# Side-chain substitutions in a minibinder for an S24 family peptidase

The target was an S24 family peptidase from Lactobacillaceae: MGLKADTVVDKIHDTVVQLLPARQQNVYTYTEDQLKQQQNENVLPFPEQREIVTGCGTAAGAPIDGDTQDAEVSKTRVNVGDIPSSADEIVTVEGDSMEPDYPKYSQIFVRWQDTIDDGDLAVVRVADEGVTFKQVSRDYQQKKIVLHSLNDAYPDRYLDPEDVSIIGVVLN

The starting binder was: SREEEEAIARFREIQRKYGAQLLAREVDGEPVESLQEGAEEFQEAVEELIAENPQFAARLRELGERSLADMQSLIGKYAAYLAQ

Predicted starting complex, target first:
Amino acid sequence: MGLKADTVVDKIHDTVVQLLPARQQNVYTYTEDQLKQQQNENVLPFPEQREIVTGCGTAAGAPIDGDTQDAEVSKTRVNVGDIPSSADEIVTVEGDSMEPDYPKYSQIFVRWQDTIDDGDLAVVRVADEGVTFKQVSRDYQQKKIVLHSLNDAYPDRYLDPEDVSIIGVVLN
Amino acid sequence: SREEEEAIARFREIQRKYGAQLLAREVDGEPVESLQEGAEEFQEAVEELIAENPQFAARLRELGERSLADMQSLIGKYAAYLAQ
């Protein structure tokens, strides 16, 4: 036994010829799948995945009402088919100010851009506070940016435009 | 690479700076030409960053072109708002 000079291929052949036709077909299907997977490995390191920078807008160590923090940025490799093709970042929602529509710990897909239309759901940076997820609009009479939380328990914030920068728009 | 990540981080600083300035000009009711000047200043800052980091020029140019397109879209919508 183990003294044979048979290759693994020889052993597979010798076993397969003893199988009923339906089982032979199953083996063939499996070998086709293995070849397909091997060919994909040789083409790209990450053929169905891409690197996405992820962040979170959580208020670390401070009261949550009206507070924002720099997004924690992380790289995540995910299947491209699970992410809209225009998404640049996946952000984990760290607060409840956008509930019930966006529960705490849910994920949102962000397209990086520095502009918005009034009423867009966006991830923004607030000077000296950090990154937050809000519905963003303009108040032209007061010359302010309005950050609106979808959770009615949170009041609107009126901020100077110079203190707000758009990181991106939410796609989901 | 670490060097590329640093160059991209500098691009994002530029993007945030000029995006905030454009937003402020729009909210303040400045004319379309002022927003166009802001977009031109952004483009100049990106070209300067590219000159400082020629090994990443293709990536930085791609990012800059996408950001500029977003700015131009905003300026167009703003122009339509002013014309109503």

All structures and binding effects described here were predicted by computation, and none was measured.

## 1. E26G

The E26G mutant was built from the starting design, which served as the template, and was predicted to be a much weaker binder. Glu26, on binder helix 1, had formed a salt bridge with target Arg138, packed against it, and hydrogen-bonded to target Tyr140. Glycine offers none of this and also destabilizes helices. The mutant could not be placed reliably on the target.

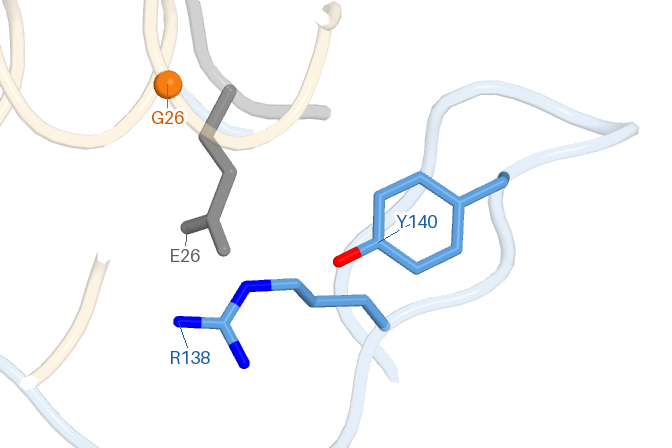
E26G is overlaid on the template's pose near target Arg138 and Tyr140, with the old side chain gray, the new one orange and target residues blue. Here and below, any dashes link polar atoms that lie close in one sampled model; the discussion ignores those that don't recur across predictions.

## 2. R12E

R12E made predicted binding weaker. Arg12, also on helix 1, had rested against Trp112 in a target strand. Arginine's long, positively charged side chain suits an aromatic face, and the shorter, negative glutamate probably replaced it poorly. The mutant's binding position was uncertain.

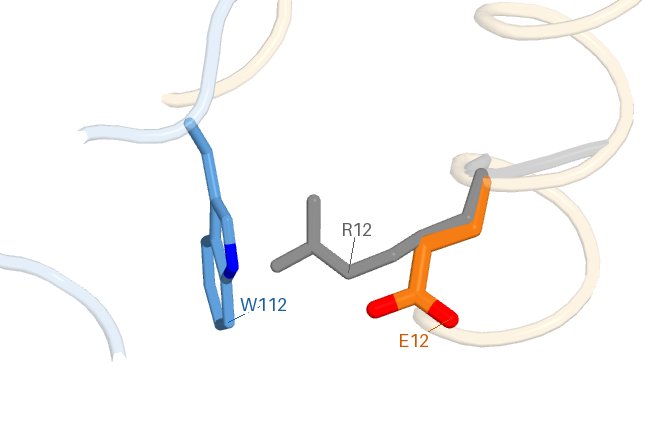
R12E is overlaid on the template's pose beside target Trp112.

## 3. A20G

Predicted binding after A20G was far weaker. Ala20, on helix 1, had packed against Ser165 in a target strand, and no dependable complex emerged without it. Losing a single methyl group may have both loosened that fit and made the helix more flexible.

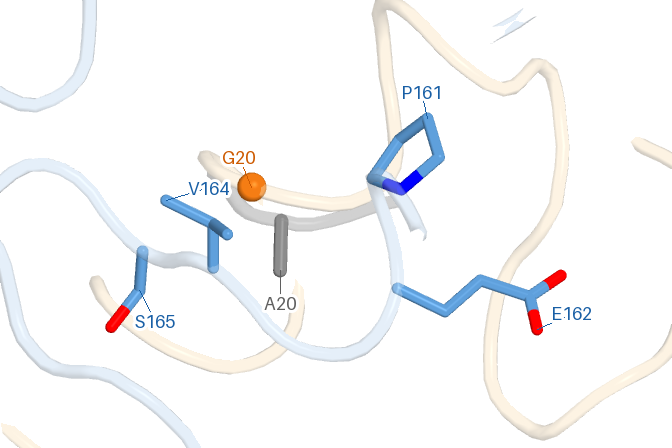
A20G is overlaid on the template's pose near target Pro161, Val164 and Ser165.

## 4. A20M and D70F

This double mutant was expected to bind much more weakly than the template. Methionine added bulk where Ala20 had met target Ser165. On binder helix 3, phenylalanine replaced Asp70, which had formed a salt bridge with target Arg111, packed on Gln113 and made a backbone hydrogen bond with Thr115, though it lay near the like-charged Asp114. Crowding or the lost salt bridge could explain the unresolved binding position, but the two effects could not be separated.

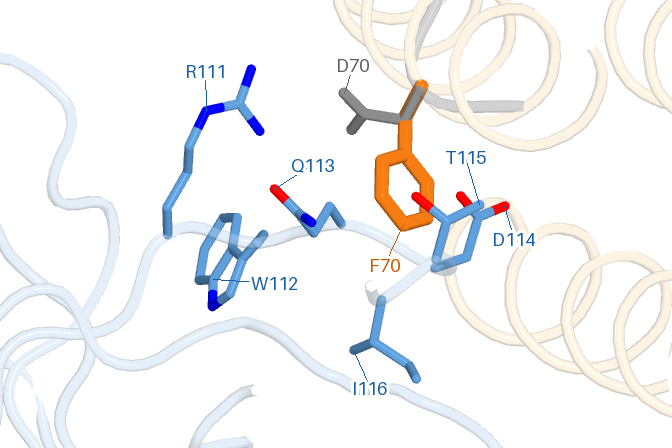
D70F is overlaid on the template's pose near target Arg111, Gln113, Asp114 and Thr115.

## 5. R66H

R66H greatly weakened computed binding. Arg66, on helix 3, had formed a salt bridge with target Asp88 despite lying near the positive target Arg111. Histidine is shorter and mostly uncharged at neutral pH, so it probably could not maintain that pairing. No reliable arrangement of the two proteins was found.

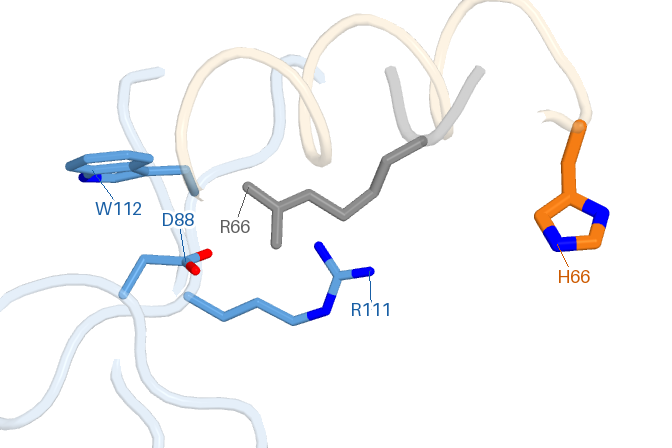
R66H is overlaid on the template's pose near target Asp88, Arg111 and Trp112.

## 6. R66Y

Modelled binding after R66Y was far weaker, and the binder's placement was again uncertain. Tyrosine reaches farther than histidine but has no positive charge to offer target Asp88. Together, the two mutants suggested that this salt bridge was worth more than any relief from repulsion by target Arg111.

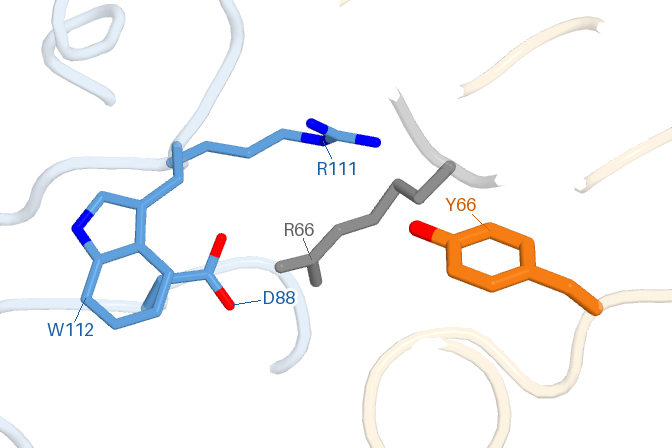
R66Y is overlaid on the template's pose near target Asp88, Arg111 and Trp112.

## 7. Q15E and A20R

The mutant carrying Q15E and A20R was predicted to be a much weaker binder. Gln15, on helix 1, had packed on target Asp114, where glutamate would bring two negative charges together. Arginine put a long side chain where the small Ala20 had met target Ser165. Either substitution might have been responsible, and there was no trustworthy complex to inspect.

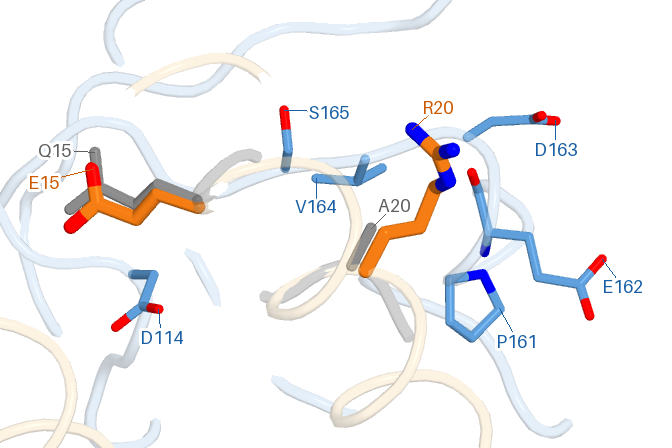
Q15E and A20R are overlaid on the template's pose near target Asp114 and Ser165.

## 8. R12A

R12A made predicted binding weaker and left the binding position unclear. Alanine removed most of the side chain that had lain on target Trp112. Since both a neutral and an acidic replacement fared worse, the likely common cause was the loss of arginine's contact with the ring.

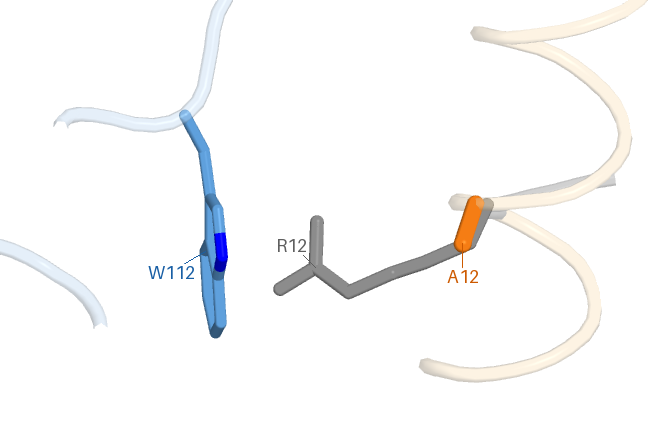
R12A is overlaid on the template's pose beside target Trp112.

## 9. E26D

Computed binding after E26D was far weaker, with no well-defined placement. Aspartate kept the charge of Glu26 but was one methylene shorter, and it may have fallen short of target Arg138 and Tyr140. Like glycine, it is also less favorable in a helix. Charge alone appeared insufficient here.

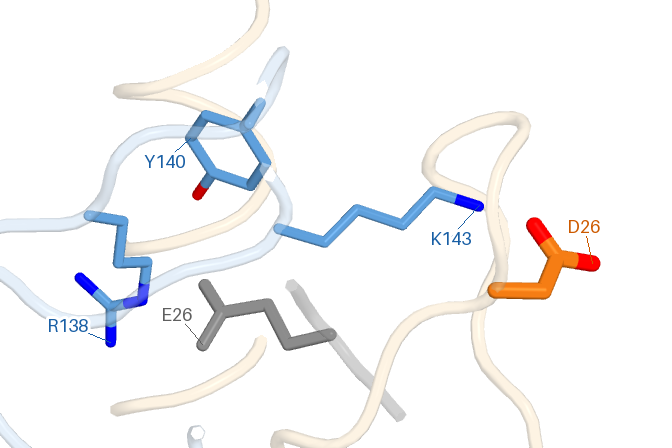
E26D is overlaid on the template's pose near target Arg138, Tyr140 and Lys143.

## 10. E26Y and K77Y

This double mutant was expected to bind much more weakly than the template. The tyrosines removed the charges behind binder Glu26's salt bridge with target Arg138 and that of Lys77, on helix 3, with target Asp117. The complex could not be modelled with confidence. Because position 26 had already proved sensitive, the result said little about Lys77 itself.

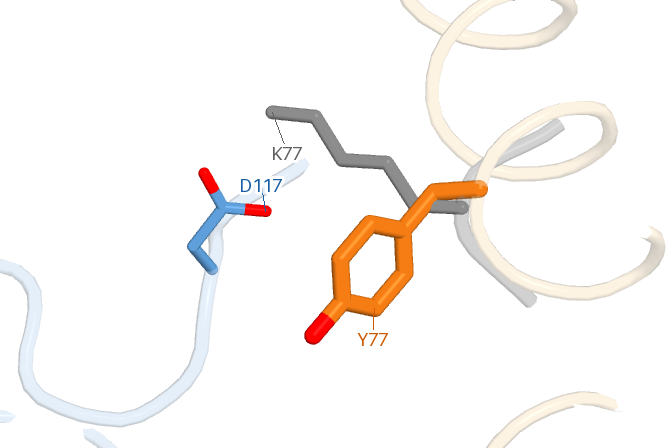
K77Y is overlaid on the template's pose beside target Asp117.

## 11. Q15F and D70P

Together, Q15F and D70P greatly weakened predicted binding. Phenylalanine put a nonpolar ring where binder Gln15 had touched the charged target Asp114. Proline removed the carboxylate that had paired with target Arg111 and may have distorted helix 3, since it lacks a backbone amide hydrogen. The binding position was uncertain, and neither substitution could be singled out.

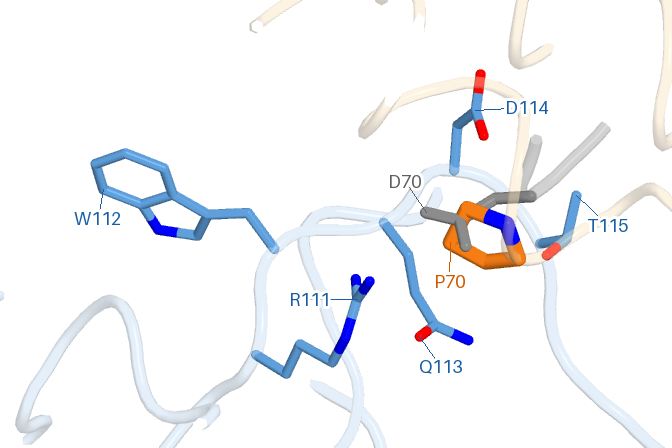
D70P is overlaid on the template's pose near target Arg111, Asp114 and Thr115.

## 12. R16K

Predicted binding after R16K was stronger, and this mutant became the template. Arg16, on helix 1, had packed on target Arg125 and Ser165. Lysine gave up that packing but remained near the like-charged Arg125, while binder Glu26 gained packing on target Tyr140. The slimmer side chain may have let the helix settle differently, though the contacts did not clearly explain the gain.

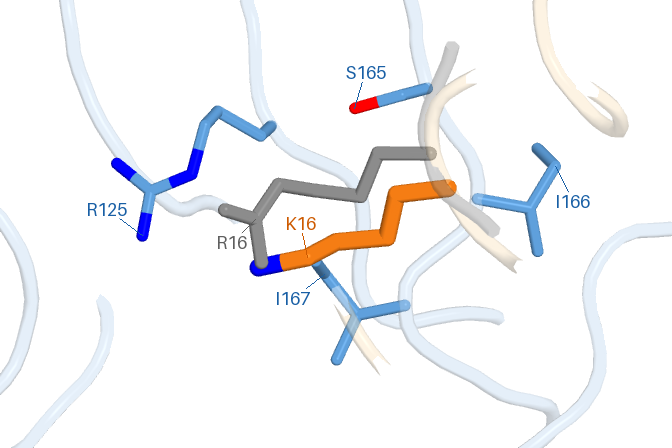
R16K is shown near target Arg125, Ser165 and Ile167.

## 13. L74R

The L74R mutant, built on R16K, was predicted to be the stronger binder and became the new template. Leu74, on helix 3, had packed only on Thr115 in a target loop. Arginine kept that contact, added packing on target Arg138 and formed a salt bridge with Asp117 in the same loop as Thr115. These gains apparently outweighed the repulsion from Arg138.

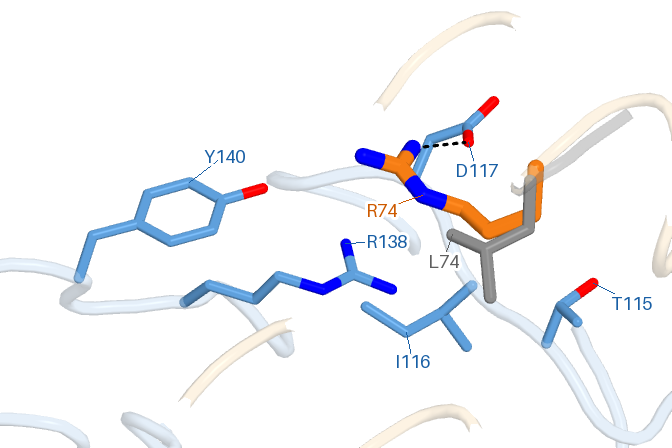
L74R is shown near target Thr115, Asp117 and Arg138.

## 14. S67K

S67K made computed binding weaker and was not kept. Ser67, on helix 3, had only grazed target Asp114 in this template, whereas lysine packed on it and formed a salt bridge. However, on helix 1, Ile8 lost its packing on target Trp112, Arg12 its hydrogen bond to the target Ile167 backbone, and Lys16 its packing on Ile167. The local gain seemed to have come at the cost of the other helix's fit.

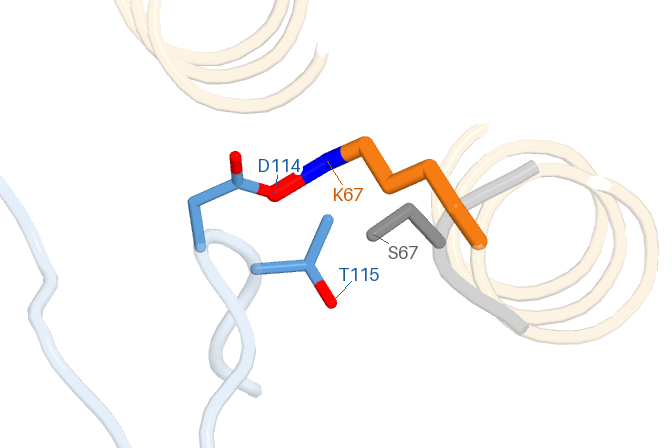
S67K is shown near target Asp114 and Thr115.

## 15. E4Q and Y81E

Modelled binding after E4Q and Y81E was weaker, so the template was unchanged. Position 4, on helix 1, made no stable target contact with either side chain. Tyr81, on helix 3, had packed on target Tyr140, which glutamate scarcely reached, and binder Val27 also lost contact with target Lys144. Lost aromatic packing was the likelier cause, although neither substitution was tested alone.

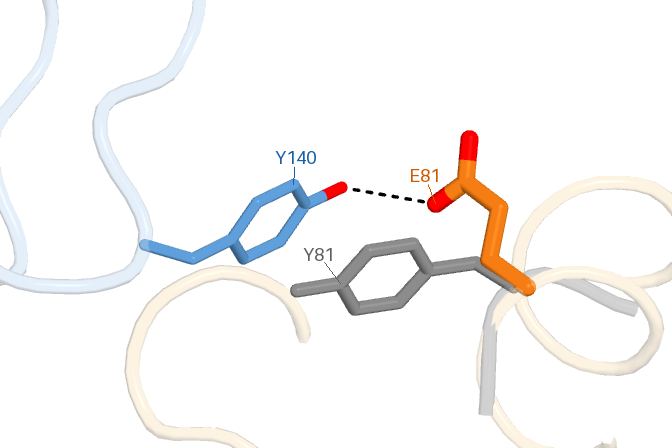
Y81E is shown beside target Tyr140.

## 16. K16R and D28L

The mutant carrying K16R and D28L was predicted to bind more strongly than the template, and both substitutions were kept. The restored Arg16 only brushed target Ser165, whereas lysine had packed on Ile167. Asp28, on helix 1, had hardly touched target Lys143, but leucine packed on both Lys143 and Pro161. Nearby, binder Leu23, Ala24 and Val27 gained contacts with target Ile166, Pro161 and Ile145, respectively. Broader nonpolar packing around Leu28 was a plausible explanation, but its contribution was not isolated.

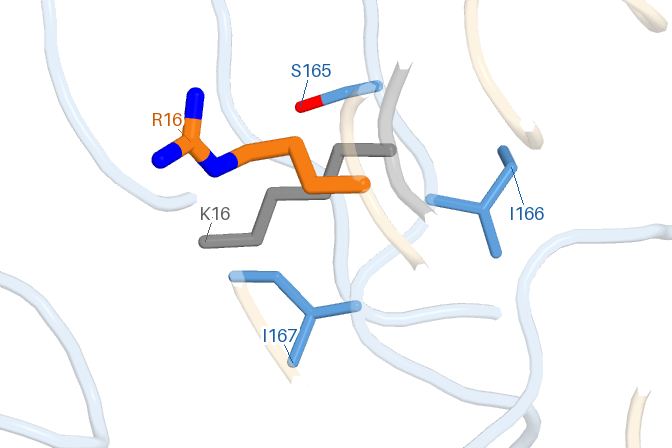
K16R is shown near target Ser165, Ile166 and Ile167.

## The final design and the target's preferences

The best design differed from the start by D28L and L74R, position 16 having returned to arginine. It had a confidently modelled interface and was predicted to bind far more strongly than the starting binder.

Its sequence was: SREEEEAIARFREIQRKYGAQLLAREVLGEPVESLQEGAEEFQEAVEELIAENPQFAARLRELGERSLADMQSRIGKYAAYLAQ

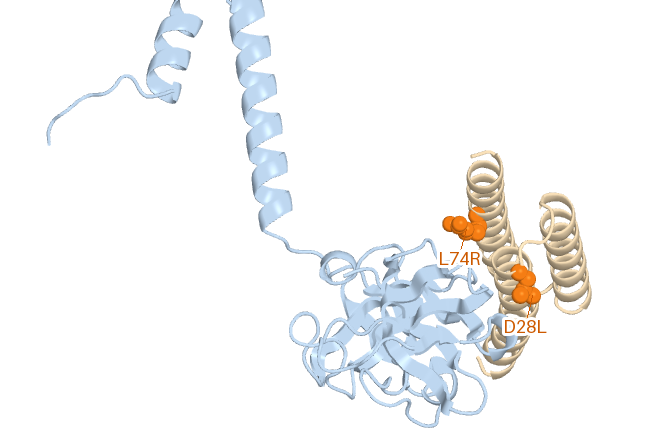
The final complex is shown with the target pale blue, the binder pale orange and the side chains that differ from the start as orange spheres.

On binder helix 1, the predictions favored arginine at position 12 against target Trp112, alanine at 20, and glutamate at 26 to reach target Arg138 and Tyr140. The best model also placed nonpolar Leu23, Ala24, Val27 and Leu28 on the target patch formed by Lys143, Ile145, Pro161 and Ile166. The preference between lysine and arginine at 16 remained unsettled.

On helix 3, the predictions favored long, positive side chains: Arg66 for target Asp88 and Arg74 for target Asp117. Binder Gln15 by target Asp114, Asp70 by Arg111, Lys77 by Asp117 and Tyr81 by Tyr140 also appeared worth retaining, although they were changed only in double mutants.

The predictions argued against glycine at 20 or 26, shortening Glu26, and replacing Arg12 or Arg66. More tentatively, they disfavored bulk at 20 and phenylalanine or proline at 70. They also disfavored lysine at 67, whose new salt bridge came with lost contacts along helix 1.